The starting design is an antibody Fv modelled against the EH domain of Pan1, an actin cytoskeleton-regulatory complex protein from Aspergillus clavatus. Its heavy-chain loops lie across a largely helical surface, and its light chain meets an adjoining loop.

Target sequence: DQAKFEQLFKSAVGDSQTIDGGKAKELLLRSRLPGSELSKIWILSDTTKSGQLFFPEFALAMYLCNLRITGRELPPSLPEKIKNEVSSM

Starting design: VH: QVQLQQSGAELMKPGASVKISCKATGYTFTLSVMEWVKQRPGHGLEWIGEIQVLLDVTHYNEKFKGKATFTADKSSNTAYMQLSSLTSEDSAVYYCARTFLILDGLIDYWGQGTSVTVSS VL: DIKMTQSPSSMYASLGERVTITCKASQDNDYPLNWFQQKPGKSPKTLIYRTDNLEDGVPSRFSGSGSGQDYSLTISSLEYEDMGIYYCLQGYKNILTFGSGTKLEIK

Co-folded model of the target and the binder:
């Protein structure tokens, strides 16, 4: 459920509005995807290159993760419009 | 309270085109995949294809390539499916259905369905 | 593409009976499989996601299991409200495929 995800994210980040790379990696590892795929997902989703994920970037990481979990393909790169939308949030 | 509200029933002539809308409320539209599903009377569910709204990526069941075209309007949170060159075999109920990739990965909510009837 | 072979195509069962519906994927894979219920005149409703997880609001008498090629949906004790058509769905390489459906009728 969308509301459950938003509550989980908020509880994990508190007032910071970001999840650091170590904690985000731990959560993404629960997907059981190979490490090489998780690295690609991280690179695609970290649009600010900060080493941390804001809520929109973490939502994007989960989106990409679940594409792979369901047998869908990752894009080779994000469209520039999407990068700008996520970074400006 | 996720809702997918589809446009109303359509009575169409052979050879025409029809565009079905699916308006999404109660969640972040861009973070979803919109699936389209056909159900003829007495037949099962048939996946037509999907649009990944965030990435603007479409995938179609081979059977429906050239028949169905998907678009999405992020400003109105509405997905569309156009069916072209209608024949009586296109008479069916058509569903939009959501896959919300942040949570899980396959369909979790369905629209109410849109009946398309192609007269002979 | 994969093919989902669903069995049986229809069945009759009595109240309180244990009912099992199966889906067989044409290829061995680890992709998740969902189960849906469609009551007469209504849209389908999700019962089980990711093979064995019960959707919120679905009675606990429903359960799912399986892996690889063989998946099942079980109703531990059939109730009148369970009558309808059941479908499985699995995604594989960008394509989603429904099973052919199982019509469940109560004697």
């Amino acid at each position: 459920d969308q509301a459950k995800f938003e509550q989980l994210f908020k509880s994990a980040v508190g007032d910071s509005q970001t999840i650091d790379g170590g904690k985000a990696k731990e959560l993404l590892l629960r997907s059981r995807l190979p490490g090489s795929e998780l690295s690609k997902i991280w690179i695609l989703s970290d649009t600010t290159k900060s080493g941390q994920l804001f809520f929109p970037e973490f939502a994007l990481a989960m989106y990409l993760c679940n594409l792979r979990i369901t047998g869908r393909e990752l894009p080779p790169s994000l469209p520039e419009k999407i990068k700008n939308e996520v970074s400006s949030m | 309270q996720v809702q997918l509200q589809q446009s109303g029933a359509e009575l169409m002539k052979p050879g025409a085109s029809v565009k079905i809308s699916c308006k999404a409320t109660g969640y972040t539209f861009t973070l979803s995949v919109m699936e389209w599903v056909k159900q003829r009377p007495g037949h099962g569910l048939e996946w037509i294809g999907e649009i990944q709204v965030l990435l603007d990526v479409t995938h179609y069941n081979e059977k429906f390539k050239g028949k169905a075209t998907f678009t999405a309007d992020k400003s109105s949170n509405t997905a569309y499916m156009q069916l072209s060159s209608l024949t009586s075999e296109d008479s069916a109920v058509y569903y939009c259905a959501r896959t919300f990739l942040i949570l899980d990965g396959l369909i979790d909510y369905w629209g109410q369905g849109t009946s398309v009837t192609v007269s002979s | 593409d994969i093919k989902m072979t669903q069995s049986p195509s229809s069945m009759y069962a009595s109240l309180g009976e244990r009912v099992t519906i199966t889906c067989k994927a044409s290829q061995d894979n680890d992709y998740p499989l969902n189960w849906f219920q469609q009551k007469p005149g209504k849209s389908p409703k999700t019962l089980i996601y990711r093979t064995d997880n019960l959707e919120d609001g679905v009675p606990s008498r429903f359960s799912g299991s399986g892996s690889g090629q063989d998946y099942s949906l079980t109703i531990s004790s059939l109730e009148y409200e369970d009558m309808g058509i059941y479908y499985c769905l699995q995604g594989y390489k960008n394509i989603l495929t429904f099973g052919s459906g199982t019509k469940l009728e109560i004697k």

Every verdict on binding comes from a computed assessment of the interface, and the structures too are predicted, not measured. Numbering runs sequentially along each chain, and residues without a heavy-chain or light-chain label belong to the target.

At the outset, heavy-chain Leu54, Leu55 and Leu101 gather around the target's Tyr63, while heavy-chain Glu35 and Glu50 form salt bridges with Arg72. Light-chain Tyr31 and Pro32 rest on Ile69 and Thr70, and light-chain Asn94 hydrogen-bonds to the backbone of Gly71 and Glu73. This is the initial template, meaning the best design so far, from which each mutant is made and against which it is judged.

The first mutant, with glutamine in place of heavy-chain Tyr27 and phenylalanine in place of light-chain Arg50, is predicted to weaken binding greatly. Neither original residue has a consistent target contact, and the mutant cannot be placed reliably, so the contacts offer no explanation.

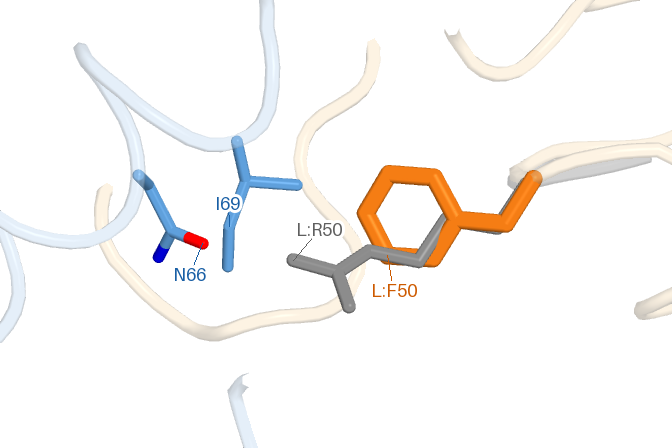
Phenylalanine in place of light-chain Arg50, overlaid on the template's pose near Asn66 and Ile69, with the old side chain gray, the new one orange and target residues blue. The close-ups each come from a single predicted structure, whose polar contacts are dashed; the text counts only contacts that most of the models share.

Serine in place of light-chain Pro32 leaves predicted binding about the same. This CDR-L1 position gives up most of its packing on Ile69 and Thr70, but hydrogen bonds appearing elsewhere, to Asn66 and Ser31, may compensate. The template keeps its proline.

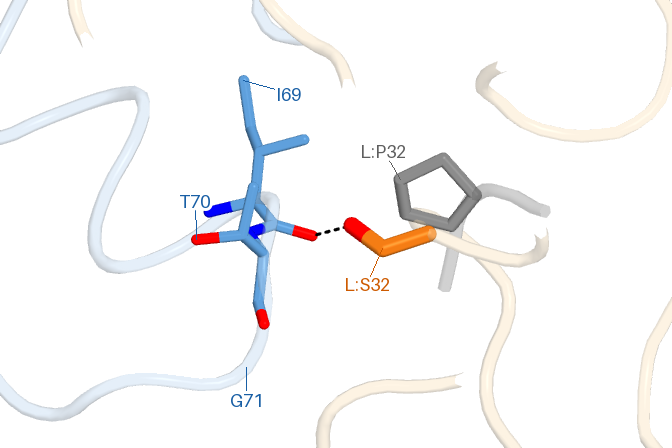
Serine in place of light-chain Pro32, beside Ile69, Thr70 and Gly71.

Tyrosine in place of heavy-chain Leu101, in CDR-H3, is predicted to strengthen binding. Leucine lies against Tyr63, Asn66 and Leu67; tyrosine keeps the backbone hydrogen bond to Asn66 but packs against Asn66 and Ile69. Heavy-chain Leu31 now settles onto Ala59, Leu60 and Tyr63, so the benefit may come partly from a reseating of the loops, despite some lost contacts. This mutant becomes the template.

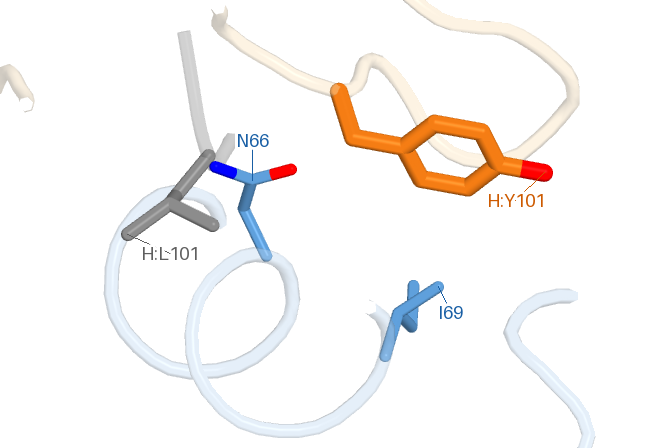
Tyrosine in place of heavy-chain Leu101, near Asn66 and Ile69, with the old binder overlaid on the new pose.

With arginine in place of heavy-chain Phe100, predicted binding weakens sharply. The phenyl ring sits among Phe5, Met62 and Tyr63, whereas arginine offers only a backbone hydrogen bond to Asn66. A charged side chain probably suits this nonpolar patch poorly.

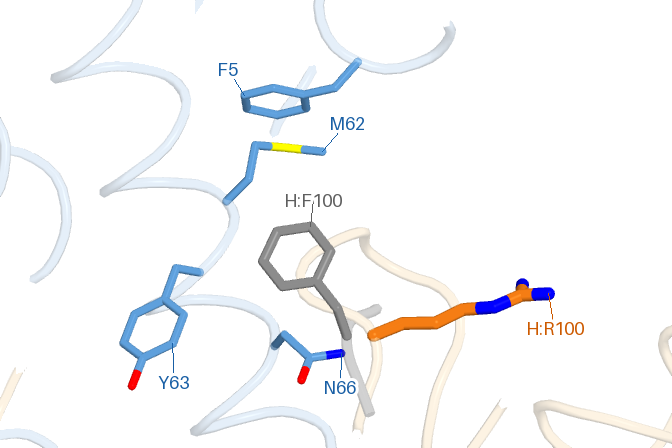
Arginine in place of heavy-chain Phe100, with Phe5, Met62, Tyr63 and Asn66.

Pairing tyrosine in place of heavy-chain Leu55 with phenylalanine in place of heavy-chain Tyr101 is predicted to weaken binding severely. In CDR-H2, the new tyrosine keeps Pro75 and trades Pro79 for Tyr63, Leu64 and Leu78. In CDR-H3, the phenylalanine, lacking a hydroxyl, loses Ile69 and only grazes Asn66. Either mutation could be responsible.

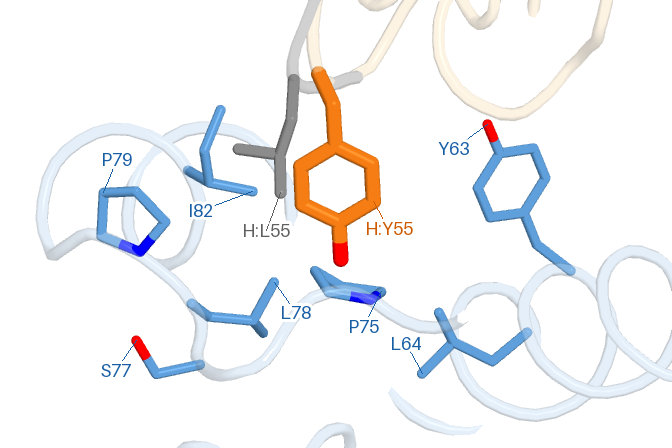
Tyrosine in place of heavy-chain Leu55, among Tyr63, Leu64, Pro75, Leu78 and Pro79.

Tryptophan in place of heavy-chain Phe100, together with leucine in place of light-chain Tyr31, gives much weaker predicted binding. The indole leaves Phe5, Met62 and Tyr63 for Asp1, and the leucine fails to reproduce the tyrosine's packing on Thr70 and Gly71. The displacement echoes the arginine mutant and suggests that phenylalanine fits this patch best, though the light-chain mutation clouds the comparison.

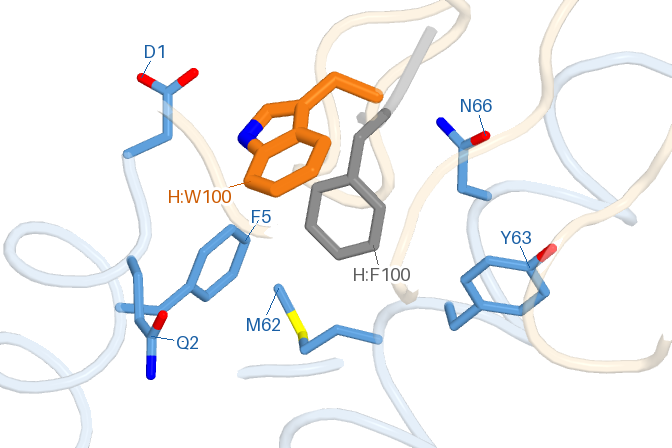
Tryptophan in place of heavy-chain Phe100, with Asp1, Phe5, Met62, Tyr63 and Asn66.

A mutant carrying tryptophan in place of heavy-chain Leu54 and tyrosine in place of heavy-chain Leu103 is predicted to bind far more weakly. Tryptophan adds Ala59, Leu60 and Val86 to the leucine's partners, but heavy-chain Leu31 loses its hold on Ala59, Leu60 and Tyr63, as though crowded out. Meanwhile heavy-chain Leu103 nestles among Leu8, Leu27, Leu28, Arg30 and Met62, of which tyrosine retains only Leu8.

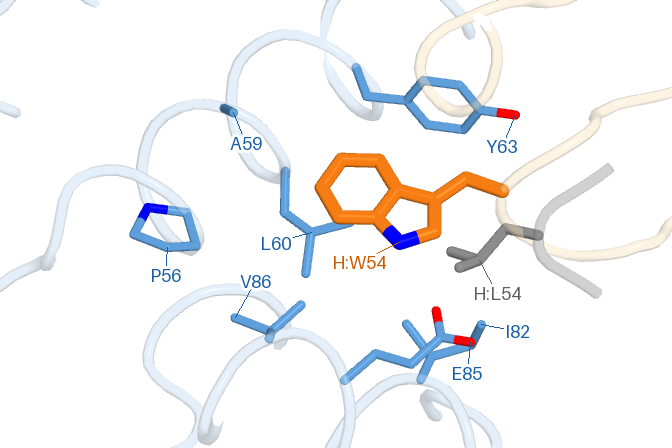
Tryptophan in place of heavy-chain Leu54, against Ala59, Leu60, Tyr63, Ile82 and Val86.

Glycine in place of heavy-chain Leu54, with tryptophan in place of heavy-chain Leu103, is predicted to weaken binding. Glycine has no side chain to cover Tyr63 and Ile82, and tryptophan keeps only Arg30. Both aromatics tried at heavy-chain position 103 lose most of the leucine's contacts, suggesting a recess too tight for rings, although neither is tested alone.

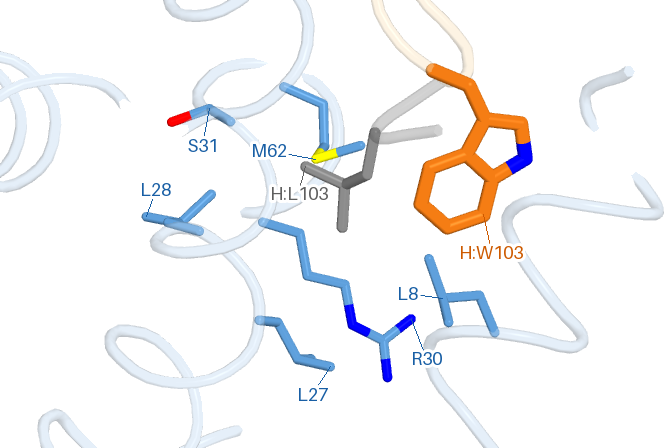
Tryptophan in place of heavy-chain Leu103, near Leu8, Leu27, Arg30 and Met62.

Isoleucine in place of heavy-chain Leu55, with leucine in place of heavy-chain Arg98, is predicted to strengthen binding. Local contacts do not explain it: isoleucine loosens the packing on Pro75 and Pro79, and heavy-chain position 98 has no stable target contact before or after. The effect may be indirect, since heavy-chain Tyr27, Thr28 and Leu31, all in CDR-H1, gain contacts with Phe5, Gln2 and Met89 respectively, while a light-chain salt bridge to Lys4 disappears. Both mutations pass into the template, their contributions unresolved.

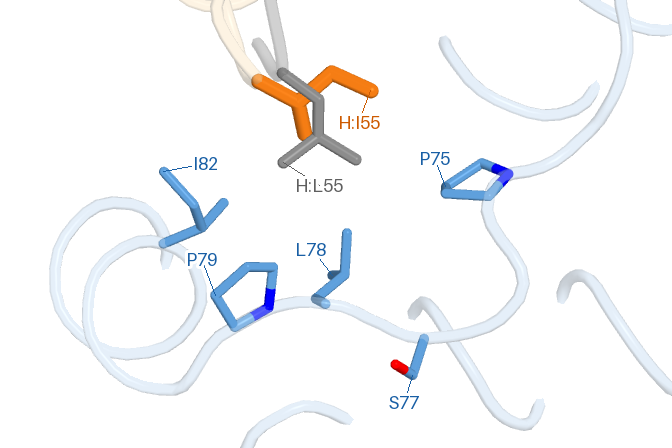
Isoleucine in place of heavy-chain Leu55, near Pro75, Leu78, Pro79 and Ile82.

Phenylalanine in place of heavy-chain Ile55 weakens predicted binding. Where isoleucine merely brushes the surface, the ring packs against Tyr63, Leu64, Leu67, Pro75, Leu78 and Ile82. However, heavy-chain Tyr27 leaves Phe5, heavy-chain Val33 leaves Arg72, and heavy-chain Thr99 loses its backbone hydrogen bond to Asn66. Filling this site may cost the neighbouring loops their fit.

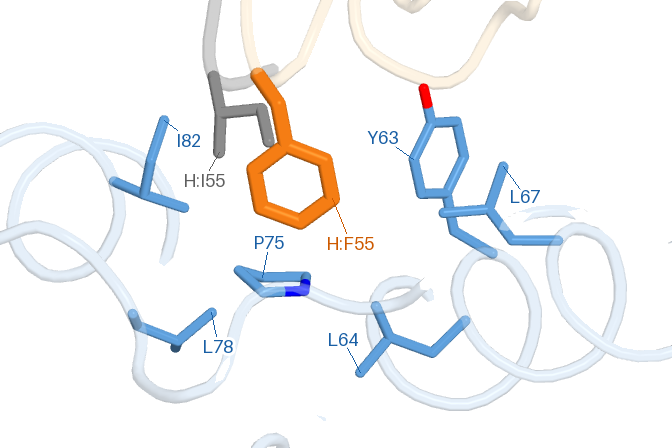
Phenylalanine in place of heavy-chain Ile55, among Tyr63, Leu64, Leu67, Pro75, Leu78 and Ile82.

Binding is predicted to weaken with leucine in place of light-chain Asn53. This CDR-L2 asparagine both touches Arg32 and hydrogen-bonds to it, and leucine can preserve only the packing. Light-chain Arg50 also loses its bond to the Arg32 backbone, so this edge seems to prefer a polar partner.

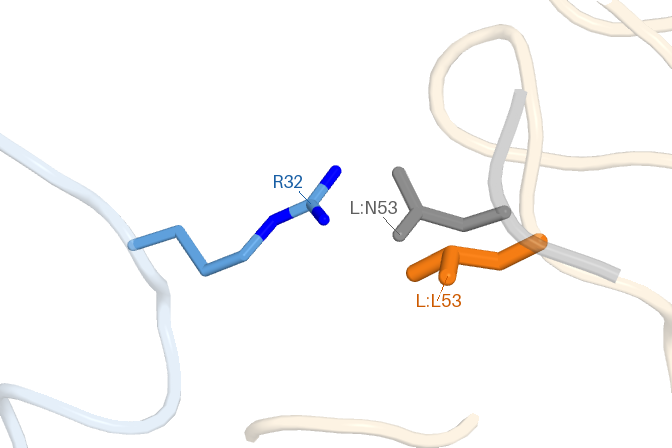
Leucine in place of light-chain Asn53, beside Arg32, with the old binder overlaid on the new pose.

Arginine in place of heavy-chain Thr30, in CDR-H1, is predicted to weaken binding. Both side chains lie against Met89, and the added charge finds no salt bridge with nearby Glu85. Distant light-chain contacts with Arg32 and Gly71 are lost, but the local contacts give no clear cause.

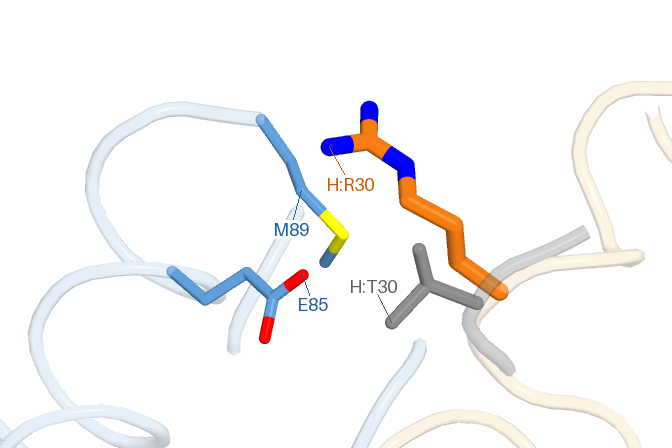
Arginine in place of heavy-chain Thr30, near Glu85 and Met89.

Tyrosine in place of light-chain Asn94 brings a large drop in predicted binding. From CDR-L3, asparagine hydrogen-bonds to the backbone of Gly71 and Glu73 and lies against Arg72 and Glu73. Tyrosine keeps just the Glu73 packing, probably because its bulk prevents the close approach those bonds need.

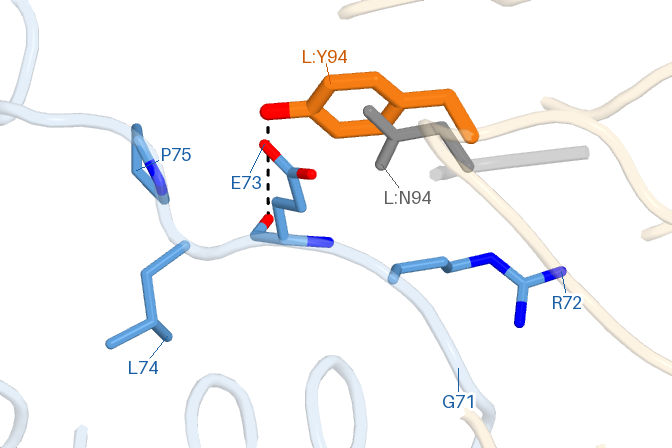
Tyrosine in place of light-chain Asn94, along Gly71, Arg72 and Glu73.

Combining isoleucine in place of heavy-chain Leu103 with histidine in place of light-chain Tyr92 is predicted to weaken binding greatly. Little changes locally: isoleucine still meets Leu8, Leu27, Arg30 and Met62, and histidine skims Gly71 as tyrosine does. Heavy-chain contacts with Gln2, Phe5 and Arg72 drop out of CDR-H1, but the size of the effect remains unexplained.

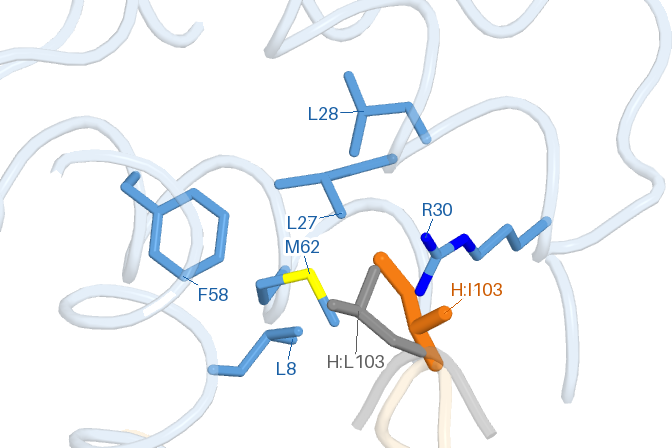
Isoleucine in place of heavy-chain Leu103, among Leu8, Leu27, Arg30 and Met62.

With tyrosine in place of heavy-chain Leu31, the Fv is predicted to bind more weakly. The ring holds on to Ala59, Leu60 and Tyr63 but not Met89, and its CDR-H1 neighbours let go of Phe5 and Gln2. The smaller leucine may let the whole loop sit better.

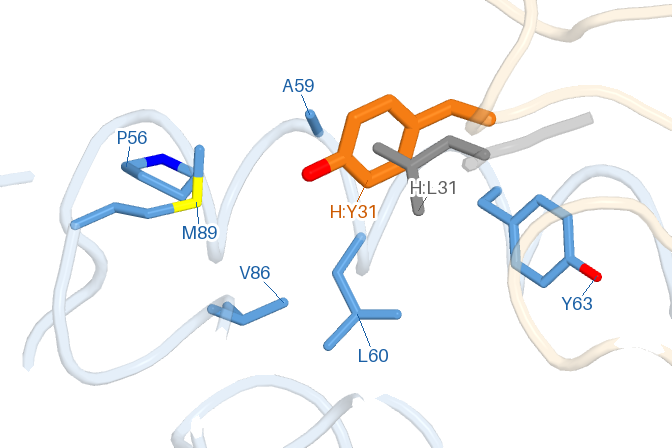
Tyrosine in place of heavy-chain Leu31, with Ala59, Leu60, Tyr63 and Met89.

Isoleucine in place of heavy-chain Leu54 and isoleucine in place of light-chain Asn34 together weaken predicted binding. The first preserves the packing on Tyr63 and Ile82, and the second removes only a glancing contact with Ile69 and Thr70. Losses elsewhere, including heavy-chain Leu31 from Tyr63, suggest a shift that cannot be assigned to either mutation.

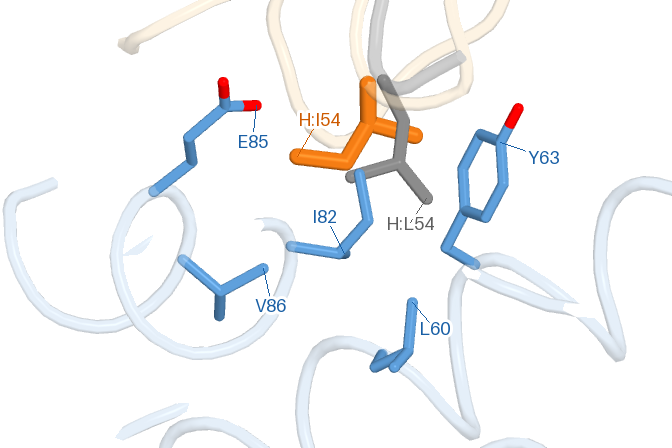
Isoleucine in place of heavy-chain Leu54, near Leu60, Tyr63 and Ile82.

Phenylalanine in place of heavy-chain Ile55, now alongside leucine in place of light-chain Asn53, is predicted to weaken binding, as each does alone. The ring again spreads across the patch around Tyr63 and Leu78, while the leucine loses the hydrogen bond to Arg32 and scarcely reaches it. Neither mutation rescues the other.

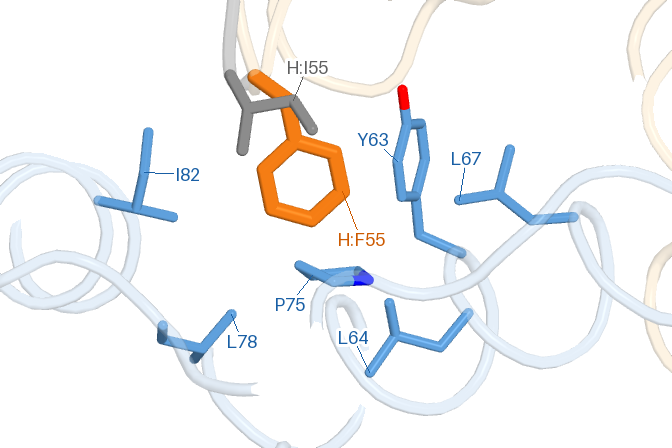
Phenylalanine in place of heavy-chain Ile55, with Tyr63, Leu64, Leu67, Pro75, Leu78 and Ile82.

Arginine in place of heavy-chain Thr30, with serine in place of light-chain Asp30, is predicted to weaken binding. Arginine simply keeps the threonine's contact with Met89, and the light-chain position has no lasting partner in either form. Neighbouring light-chain Tyr31 loses a hydrogen bond to Glu73, though the arginine alone could account for the result.

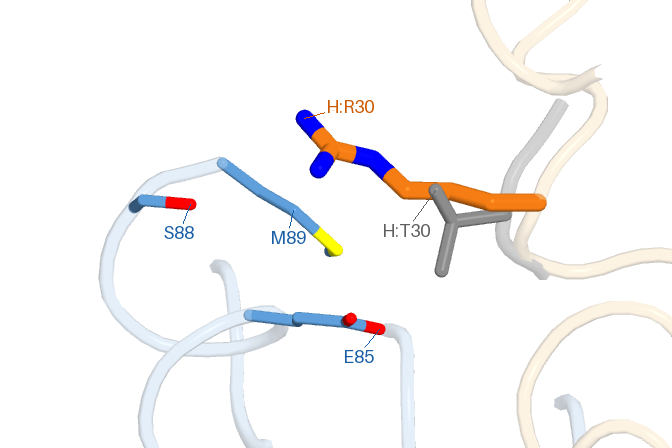
Arginine in place of heavy-chain Thr30, near Glu85, Ser88 and Met89.

The best design overall therefore has three heavy-chain mutations: isoleucine in place of Leu55, leucine in place of Arg98 and tyrosine in place of Leu101. It is predicted to bind far more strongly than the starting design, with moderate confidence in the modelled interface.

Final design: VH: QVQLQQSGAELMKPGASVKISCKATGYTFTLSVMEWVKQRPGHGLEWIGEIQVLIDVTHYNEKFKGKATFTADKSSNTAYMQLSSLTSEDSAVYYCALTFYILDGLIDYWGQGTSVTVSS VL: DIKMTQSPSSMYASLGERVTITCKASQDNDYPLNWFQQKPGKSPKTLIYRTDNLEDGVPSRFSGSGSGQDYSLTISSLEYEDMGIYYCLQGYKNILTFGSGTKLEIK

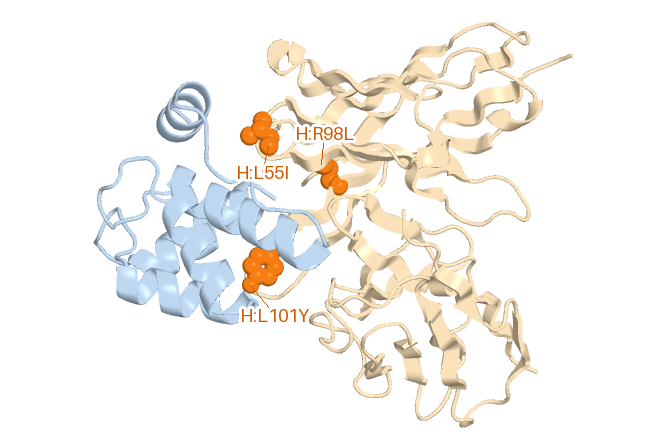
The final complex, with the target pale blue, the binder pale orange and side chains that differ from the start as orange spheres.

The predictions favor a binder that covers this target's hydrophobic helices with moderately sized aliphatic side chains: heavy-chain Leu31 over Ala59, Leu60, Tyr63 and Met89, heavy-chain Leu54 on Tyr63 and Ile82, and heavy-chain Leu103 among Leu8, Leu27 and Met62. Heavy-chain Ile55 and Leu98 are favored as a pair despite little direct contact. Aromatics suit particular places. Heavy-chain Tyr101 ends up against Met62, Cys65, Asn66 and Ile69 with a hydrogen bond to the Ser31 backbone, heavy-chain position 100 is best left as phenylalanine, and heavy-chain Tyr27 covers Phe5, a contact lost in many of the less favored mutants.

Around that core, the predictions favor small polar partners, with light-chain Asn53 at Arg32 and light-chain Asn94 along the backbone of Gly71 and Glu73. Heavy-chain Glu35 and Glu50 pair with Arg72, and heavy-chain Asp104 with Arg30, although no mutant tests these salt bridges. What the predictions discourage is arginine at heavy-chain positions 30 or 100, replacing those asparagines with greasy or bulky residues, and rings at heavy-chain positions 31 and 55, and probably 54 and 103. On this surface, extra contacts from a larger side chain often come at the expense of the surrounding loops.